# Fitting an antibody to DegU, side chain by side chain

The target was the bacterial transcriptional regulatory protein DegU, represented by this sequence: MEKLPQKPPEELILTGLVDTLELLVAQAQAYERALPLDNYPARAAVAMLGELARQALSEARDVAARVTPSTPAAHPFSPREYQVLTLVAQGLTNREIAYRLGISDRTVQFHINMIFNKTGAQSRTEAVAMALSRRWLEVET

The starting binder was an antibody Fv: VH: QVQLVQSGAEVKKPGASVKVSCKASGYTSTEIMMHWVRQAPGQGLEWMGYIDPEDGEIKYNEKFKGKATMTSDTSASTAYMELSSLRSDDTAVYYCARQDIDKGSGMDYWGQGTTVTVSS VL: DIVMTQSPSTLSASVGDRVTITCKASQSVNDWLAWYQQKPGKAPKLLISDATTLQSGVPSRFSGSGSGTEFTLTISSLQPDDFATYFCQQHLRDPFTFGQGTKLEIK

This is the structural model for those sequences.
Amino acid sequence: MEKLPQKPPEELILTGLVDTLELLVAQAQAYERALPLDNYPARAAVAMLGELARQALSEARDVAARVTPSTPAAHPFSPREYQVLTLVAQGLTNREIAYRLGISDRTVQFHINMIFNKTGAQSRTEAVAMALSRRWLEVET
Amino acid sequence: QVQLVQSGAEVKKPGASVKVSCKASGYTSTEIMMHWVRQAPGQGLEWMGYIDPEDGEIKYNEKFKGKATMTSDTSASTAYMELSSLRSDDTAVYYCARQDIDKGSGMDYWGQGTTVTVSS
Amino acid sequence: DIVMTQSPSTLSASVGDRVTITCKASQSVNDWLAWYQQKPGKAPKLLISDATTLQSGVPSRFSGSGSGTEFTLTISSLQPDDFATYFCQQHLRDPFTFGQGTKLEIK
């Protein structure tokens, strides 16, 4: 690859956004603990703000994970290939991967072919095993 | 409508370099690969490599590593290929060609070609 | 590298003939094969993707078949516009190699 991986500007912005949303959720929790139980209007408002903040945080983390997947340093895969390989390692079929990523089955198979080209693997199982053994891929249980 | 417009013909001396441009228009899909293909006079087609203009990933045919350098300028929708240390056997027509991965194998749109002539 | 071998290298035919061009891969490329038509001084034009899928705007007299290592391009009734050079290309393994070409000439 000619271009070195760098943290894109979007990743830095998303990290800041996640941090801000985490603080907002913590503040909502603090007010929930501090408000009198019989102050229904204030408790309802804080609960709604807290839920909106938690939802926004969940969405921001999902976007951040898609933009900046948790990747080990120094691997040969493109960002899309890494996404596909991660889902293959989770046991998803091409159709399931395609649905998750919003692309066609054919595009998923194309990326798998490129992963095979880069690893020398002849099967999905072999590609995952090689990537795990070289610490190119992390799989959480 | 998809269109690929390449830079004009070049005549070069051995040892020089040349940079061919390929300006793309008429598409916004994210699953596009830009390929470069060479055709020497009276010869067949040779695949040189591809660049993904979205993330900058590049794959070279090993035959052309060190000879060709592919780059892209996403803001200008333009791909480039530079040929260095030109020799007379680098004389060829150089094509850029688009692959839409969602539509399967093959390059569905091609530039008009850029003739590079290397002579002393 | 996967070697793509076309036959014949040159084919002479008349308008109205059925012609068949073959492409053999040195190892399986499944259905990751494309066919192109090229006329002198022009860029190649994609005819068929994925071994059998006719591209939009390509006349229905063109068809592709095969999978694995052997593929054919068939023109059912040759027209004057079809005299050109034809290439196959595999898209399974880099480098994405082309066949050497088949020149279809008027008899």
């Amino acid at each position: 690859m000619e271009k070195l991986p760098q943290k894109p500007p979007e990743e830095l912005i998303l990290t800041g956004l996640v941090d801000t949303l985490e603080l907002l959720v913590a503040q909502a929790q603090a007010y929930e603990r501090a408000l009198p139980l019989d102050n229904y209007p204030a408790r309802a408002a804080v609960a709604m703000l807290g839920e909106l903040a938690r939802q926004a945080l969940s969405e921001a983390r999902d976007v951040a994970a898609r933009v900046t997947p948790s990747t080990p340093a120094a691997h040969p895969f493109s960002p899309r290939e890494y996404q596909v390989l991660t889902l293959v390692a989770q046991g998803l079929t091409n159709r399931e991967i395609a649905y998750r990523l919003g692309i066609s089955d054919r595009t998923v198979q194309f990326h798998i072919n490129m992963i095979f080209n880069k690893t020398g693997a002849q099967s999905r199982t072999e590609a995952v095993a090689m990537a795990l053994s070289r610490r190119w891929l992390e799989v959480e249980t | 409508q998809v269109q690929l417009v390449q830079s004009g013909a070049e005549v070069k001396k051995p040892g020089a370099s040349v940079k061919v441009s390929c300006k793309a228009s008429g598409y916004t899909s994210t699953e596009i690969m830009m390929h470069w293909v060479r055709q020497a006079p009276g010869q067949g087609l040779e695949w040189m490599g591809y660049i993904d203009p979205e993330d900058g990933e590049i794959k070279y045919n090993e035959k052309f590593k060190g000879k060709a350098t592919m780059t892209s300028d996403t803001s200008a929708s333009t791909a480039y290929m530079e040929l260095s240390s030109l020799r007379s056997d680098d004389t060829a027509v150089y094509y850029c060609a688009r692959q839409d991965i969602d539509k399967g194998s093959g390059m569905d749109y091609w530039g008009q070609g850029t003739t590079v002539t290397v002579s002393s | 590298d996967i070697v793509m071998t076309q036959s014949p290298s040159t084919l002479s035919a008349s308008v109205g003939d059925r012609v068949t061009i073959t492409c053999k891969a040195s190892q399986s490329v499944n259905d990751w094969l494309a066919w192109y038509q090229q006329k002198p001084g022009k860029a190649p034009k994609l005819l068929i993707s994925d071994a059998t899928t006719l591209q939009s705007g390509v006349p229905s007299r063109f068809s592709g078949s095969g999978s694995g290592t052997e593929f054919t391009l068939t023109i059912s009734s040759l027209q004057p516009d079809d005299f050109a050079t034809y290439f196959c290309q595999q898209h399974l393994r880099d480098p994405f190699t082309f066949g050497q070409g088949t020149k279809l000439e008027i008899k």

Antibody residues are labelled HC for the heavy chain or LC for the light chain, and residues without either label belong to DegU. Numbering runs sequentially along each chain and follows no antibody scheme.

The site was mostly helical. Its main stretch ran from R106 to K118, with the hydrophobic F110 and M114 lying among the polar T107, Q109, H111, N113 and N117. The preceding loop, G102 to S104, and a short segment from S78 to R80 completed the surface. Every structure and every effect on binding described here came from computation, with nothing measured in the lab.

## HC CDR3 and LC CDR3 along the helix

The starting design served as the first template, meaning the best design so far, on which each mutant was built and against which it was judged. The first mutant was HC I101L + LC D94H. HC I101, in CDR3, rested against T107 and F110, while LC D94, in the other CDR3, lay against N117.

Predicted binding was greatly improved, and this mutant became the template. HC L101 kept the isoleucine's partners and added a backbone hydrogen bond to T107. LC H94 reached M114 as well as N117, with a backbone hydrogen bond to the latter. Nearby, HC D102 settled against S104 and LC F96 against F110. Leucine branches farther from the backbone than isoleucine, which may have let the loop sit more snugly, but either mutation could have supplied the gain.

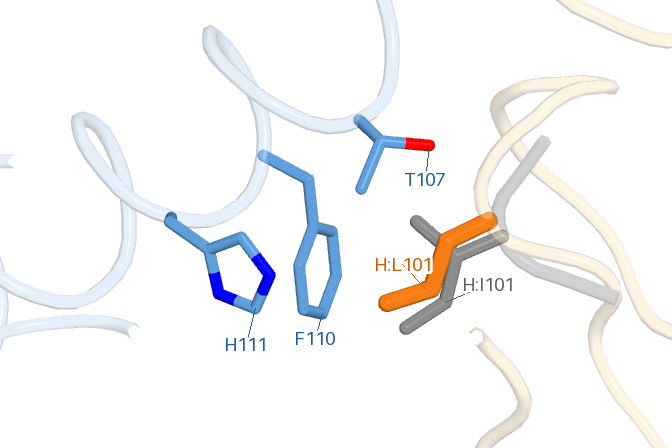
HC I101L beside DegU T107, F110 and H111, with the old side chain in gray, the new one in orange and target residues in blue. Here and below, any dashes link polar atoms that lie close in one sampled model; the description keeps to bonds found in a majority of the models.

Next came HC D102S + LC H94T. HC D102 had touched S104 and hydrogen-bonded to both S104 and T107, and LC H94 had the contacts with M114 and N117 just described.

The pair was predicted to be helpful, and both mutations were carried forward. The smaller residues kept only their backbone hydrogen bonds, HC S102 to T107 and LC T94 to N117. The antibody also shifted, so that HC E31 traded a salt bridge with R80 for hydrogen bonds to S104 and T107, while HC L101 lost its backbone bond. Removing the aspartate may have freed those polar groups for the glutamate, although neither mutation was tested alone.

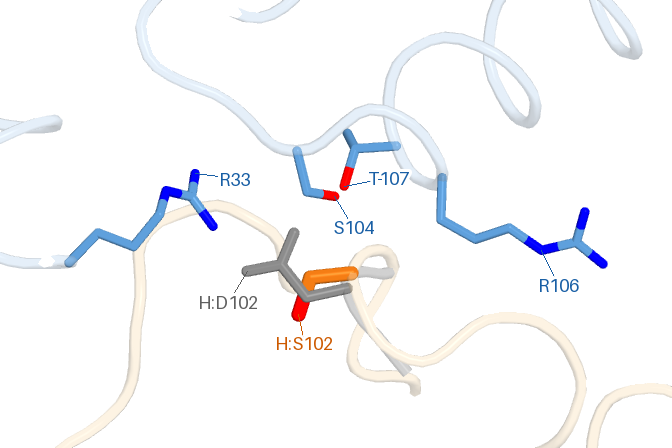
HC D102S with DegU R33, S104, R106 and T107, the old binder superimposed on the new pose.

HC L101I + LC L92R restored the original isoleucine and placed a charge in LC CDR3. In the template, HC L101 lay on T107 and F110, and LC L92 sat against N113 with a backbone hydrogen bond to N117.

This was a much poorer predicted binder, so the template stayed. HC I101 still met T107 and F110, but LC R92 only grazed N113, M114 and N117. A long, charged side chain probably fitted less well than the compact leucine, and the return to isoleucine may have added to the cost.

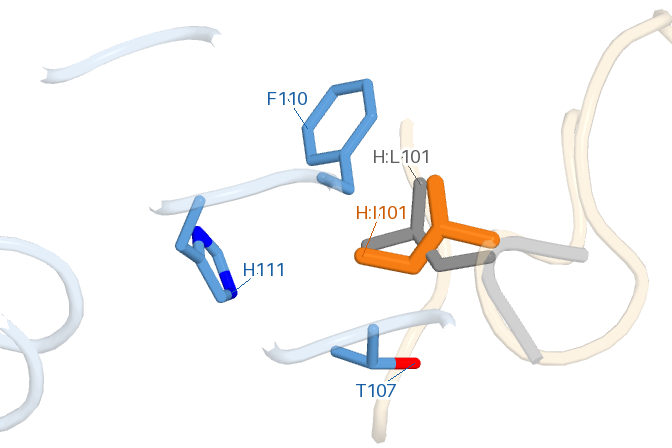
HC L101I next to DegU T107, F110 and H111.

## Around F110

HC Q99M changed a CDR3 glutamine that made only glancing contact with F110.

The mutation was predicted to destabilize the complex and was dropped. Methionine did settle onto F110, but the pose moved and HC S102 lost its backbone hydrogen bond to T107. The extra hydrophobic contact apparently did not pay for the disturbance to the loop.

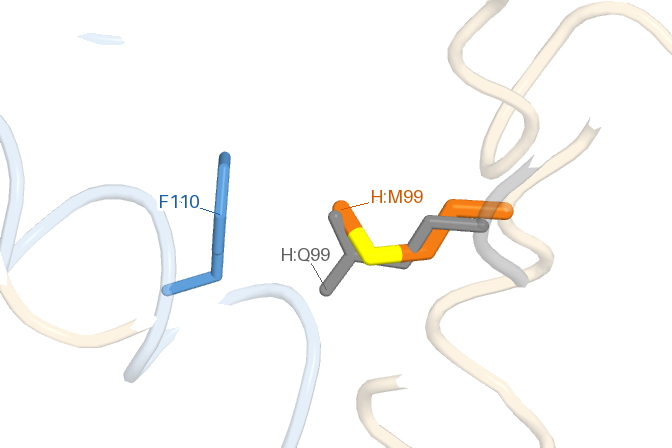
HC Q99M and DegU F110.

HC M33L altered a CDR1 methionine that rested on the same aromatic ring.

Predicted binding was essentially unchanged, and the template kept its methionine. Leucine also lay against F110, despite a shift in pose. The two side chains are similar in size and both nonpolar, which likely let either do the job.

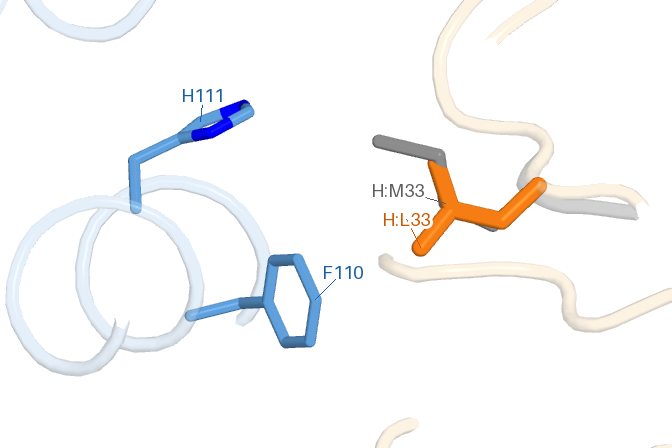
HC M33L alongside DegU F110 and H111.

HC L101W + LC T94Y put an aromatic residue into each CDR3. The leucine had contacted T107 and F110, and the threonine had made a backbone hydrogen bond to N117.

Predicted binding was sharply reduced, and neither mutation was kept. Both new residues touched more of DegU: HC W101 extended to H111, and LC Y94 lay against M114 and N117 while retaining the backbone bond. In the shifted pose, however, HC E31 lost its contact with I103 and its hydrogen bonds to S104. One or both rings may have pushed the antibody away from that target loop.

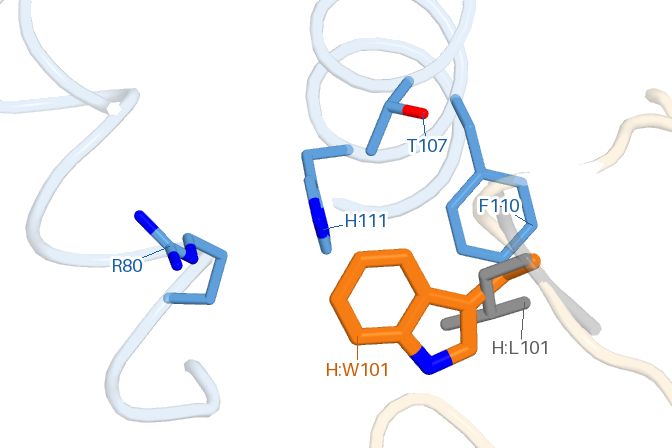
HC L101W among DegU R80, T107, F110 and H111, with the old binder overlaid on the new pose.

## R106 and the neighboring loop

LC W32R replaced a CDR1 tryptophan that spread across R106, Q109 and F110.

The change was predicted to be harmful and was set aside. Arginine lost those contacts and merely brushed N113, and the salt bridge between LC D31 and R106 broke. New contacts from HC Y50 to F110 and from HC S102 to R106 did not compensate. The likely problems were the loss of a broad, flat surface and the arrival of a positive charge near a target arginine.

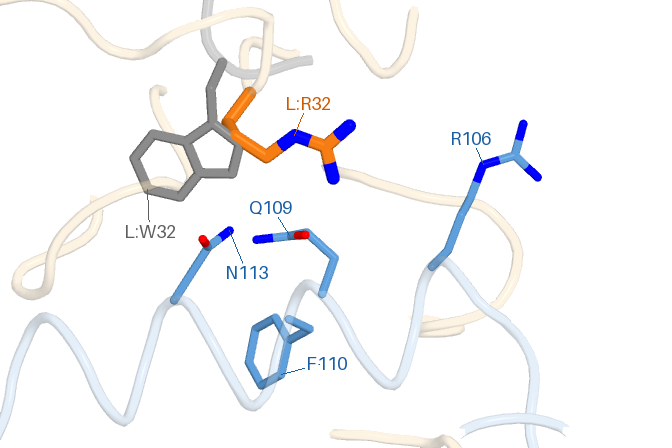
LC W32R with DegU R106, Q109, F110 and N113.

One position earlier, LC D31K reversed the charge of the aspartate that formed that salt bridge with R106.

This mutation was predicted to destabilize the complex severely, and the aspartate stayed. Lysine brought its positive charge close to R106, and LC W32 slipped off both R106 and F110. Turning attraction into repulsion probably displaced the neighboring tryptophan as well.

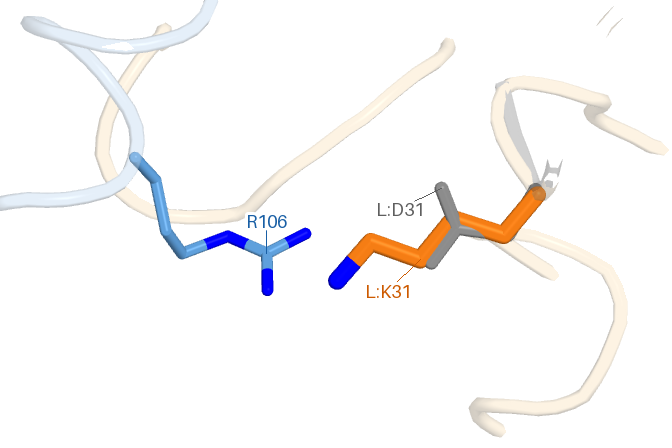
LC D31K beside DegU R106, with the old binder laid over the new pose.

HC E31S + HC L101Y shortened one side chain and enlarged another. HC E31, in CDR1, had touched I103 and T107 and hydrogen-bonded to S104 and T107. HC L101 had sat on T107 and F110.

The result was a far poorer predicted binder, which left the template as it was. Serine made no lasting contact with DegU, while tyrosine added H111 to the leucine's partners. Elsewhere, HC E57 came off S78, HC S102 lost its bond to T107, and LC F96 left F110. Serine was probably too short to replace the glutamate, and tyrosine may have crowded the site as suspected for tryptophan, but the two effects could not be separated.

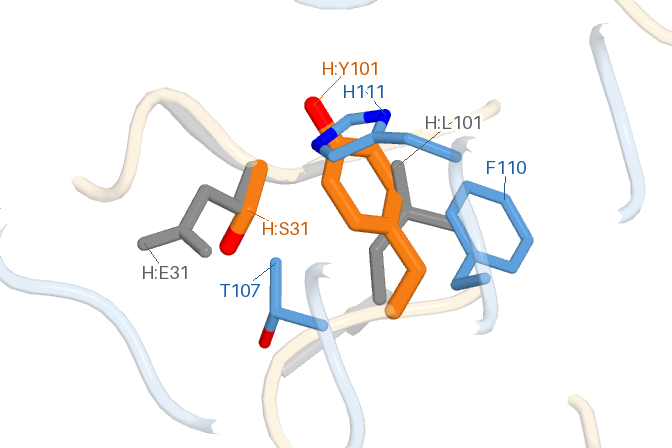
HC E31S + HC L101Y with DegU T107, F110 and H111, the old binder superimposed on the new pose.

In HC Q99L + LC D50E, the glutamine at the fringe of F110 changed together with a CDR2 aspartate that also formed a salt bridge with R106.

Together they were predicted to be very harmful, and both were discarded. LC E50 kept the salt bridge and leaned on R106, whereas HC L99 found no steady partner on the target. Backbone hydrogen bonds disappeared between HC S102 and T107 and between LC L92 and N117. The T107 bond had also vanished with HC Q99M, suggesting that the glutamine helped shape its loop. The longer acid may have contributed by nudging the light chain.

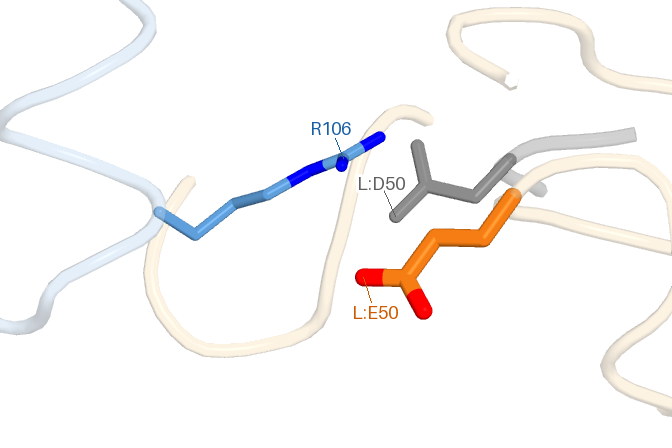
LC D50E and DegU R106.

HC Y27E + HC S102R combined a CDR1 position that had no consistent target contact with the serine whose backbone bonded to T107.

The pair was predicted to be harmless but offered no clear gain, so it was not adopted. HC E27 remained out of contact, and HC R102 preserved the backbone bond while touching S104. An interaction made through the backbone can survive very different side chains, which may explain the tolerance.

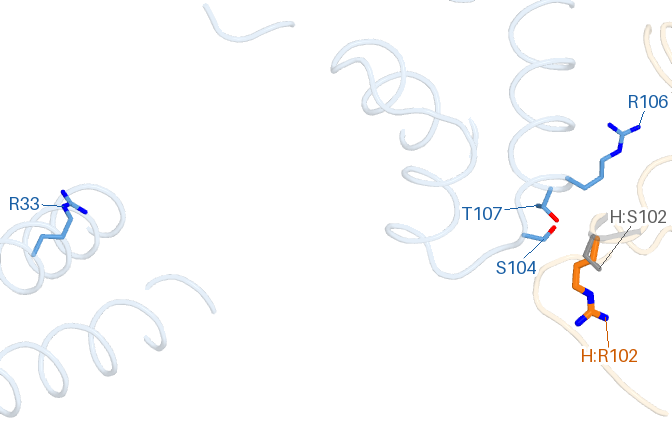
HC S102R near DegU R33, S104, R106 and T107.

LC D50L exchanged the CDR2 aspartate paired with R106 for a nonpolar residue of similar shape.

Predicted binding was greatly reduced, and the template was retained. Leucine lay against R106 but could not form a salt bridge. Although the shifted pose gained backbone hydrogen bonds from HC L101 to T107 and from HC S102 to S104, the lost charge pairing seemed to matter more.

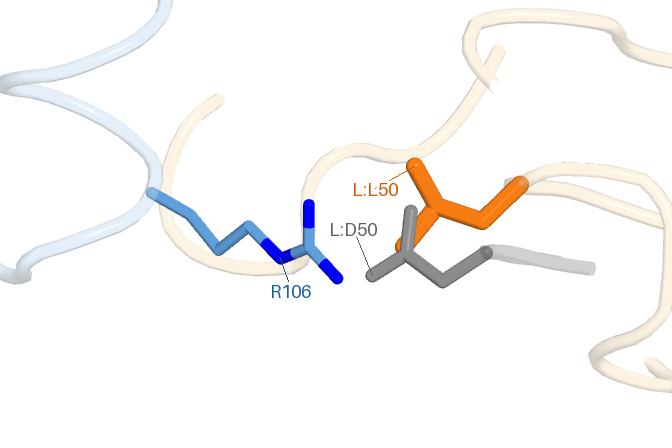
LC D50L next to DegU R106.

## Within LC CDR3

LC H91F changed a histidine that had no steady contact with DegU.

The mutation was predicted to stabilize the complex and joined the template. The pose shifted, yet phenylalanine made no steady target contact either, so the contacts did not explain the gain. Better packing within the antibody was one possibility.

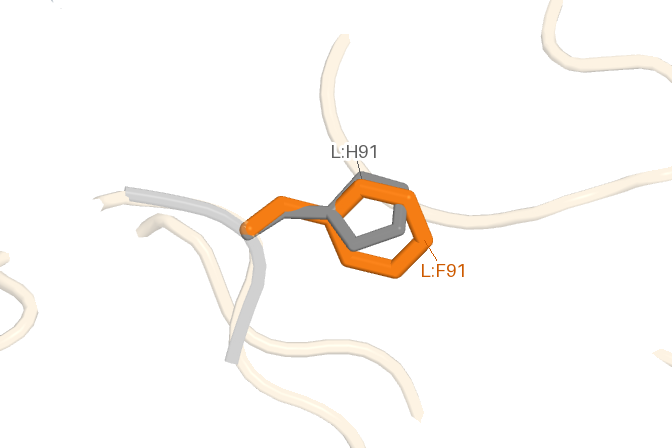
LC H91F, with no DegU residue close enough to be drawn.

On that template, LC F96L replaced an aromatic ring that touched both F110 and M114.

Predicted binding was reduced, and the phenylalanine was kept. Leucine held neither contact. It was still hydrophobic but probably lacked the reach to span the two target side chains.

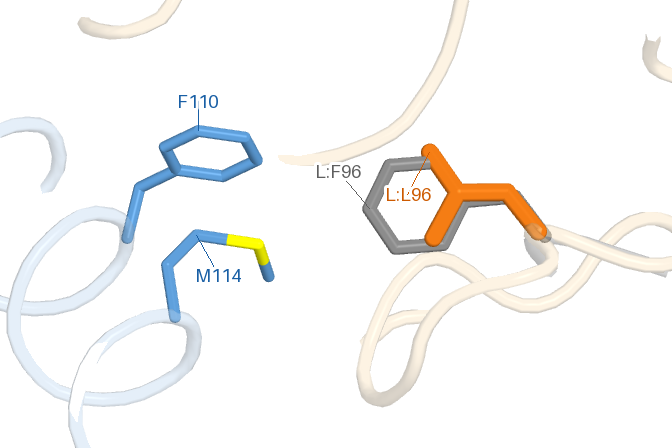
LC F96L with DegU F110 and M114.

## What DegU wants from a binder

The best design overall was the LC H91F mutant, a far better predicted binder than the start, with a confidently modelled interface. It differed from the start by HC I101L + HC D102S + LC H91F + LC D94T.

Its sequence was: VH: QVQLVQSGAEVKKPGASVKVSCKASGYTSTEIMMHWVRQAPGQGLEWMGYIDPEDGEIKYNEKFKGKATMTSDTSASTAYMELSSLRSDDTAVYYCARQDLSKGSGMDYWGQGTTVTVSS VL: DIVMTQSPSTLSASVGDRVTITCKASQSVNDWLAWYQQKPGKAPKLLISDATTLQSGVPSRFSGSGSGTEFTLTISSLQPDDFATYFCQQFLRTPFTFGQGTKLEIK

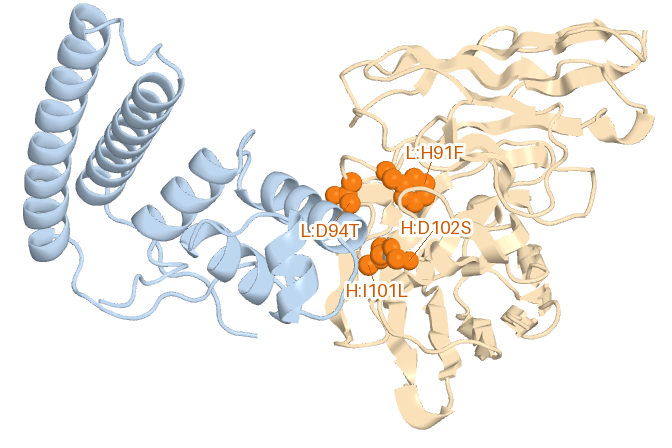
The whole final complex, with DegU in pale blue, the antibody in pale orange and side chains that differ from the start as orange spheres.

Around R106, the predictions favored acidic residues at LC 31 and LC 50, with the broad ring of LC W32 beside them. Around F110 and M114, they favored hydrophobic side chains of suitable size: phenylalanine at LC 96, methionine or leucine at HC 33, and leucine at HC 101. Away from direct contact, phenylalanine was preferred to histidine at LC 91.

Along the polar edges, the favored design used HC E31 to hydrogen-bond with S104 and T107, and LC L92 and LC T94 to meet N113 and N117. HC 102 appeared to accept serine or arginine. These preferences, like that at HC 101, rested on paired mutations and were less certain. HC E57 formed a salt bridge with K118 but was never varied.

The predictions argued against positive charge at LC 31 or LC 32, a nonpolar replacement at LC 50 or HC 99, and a smaller side chain at LC 96. More tentatively, they disfavored large aromatics at HC 101 or LC 94, arginine at LC 92 and serine at HC 31. Several poorer predicted binders gained contact at the mutated position while losing hydrogen bonds elsewhere, so the favored side chains were generally those that fitted without unsettling their neighbors.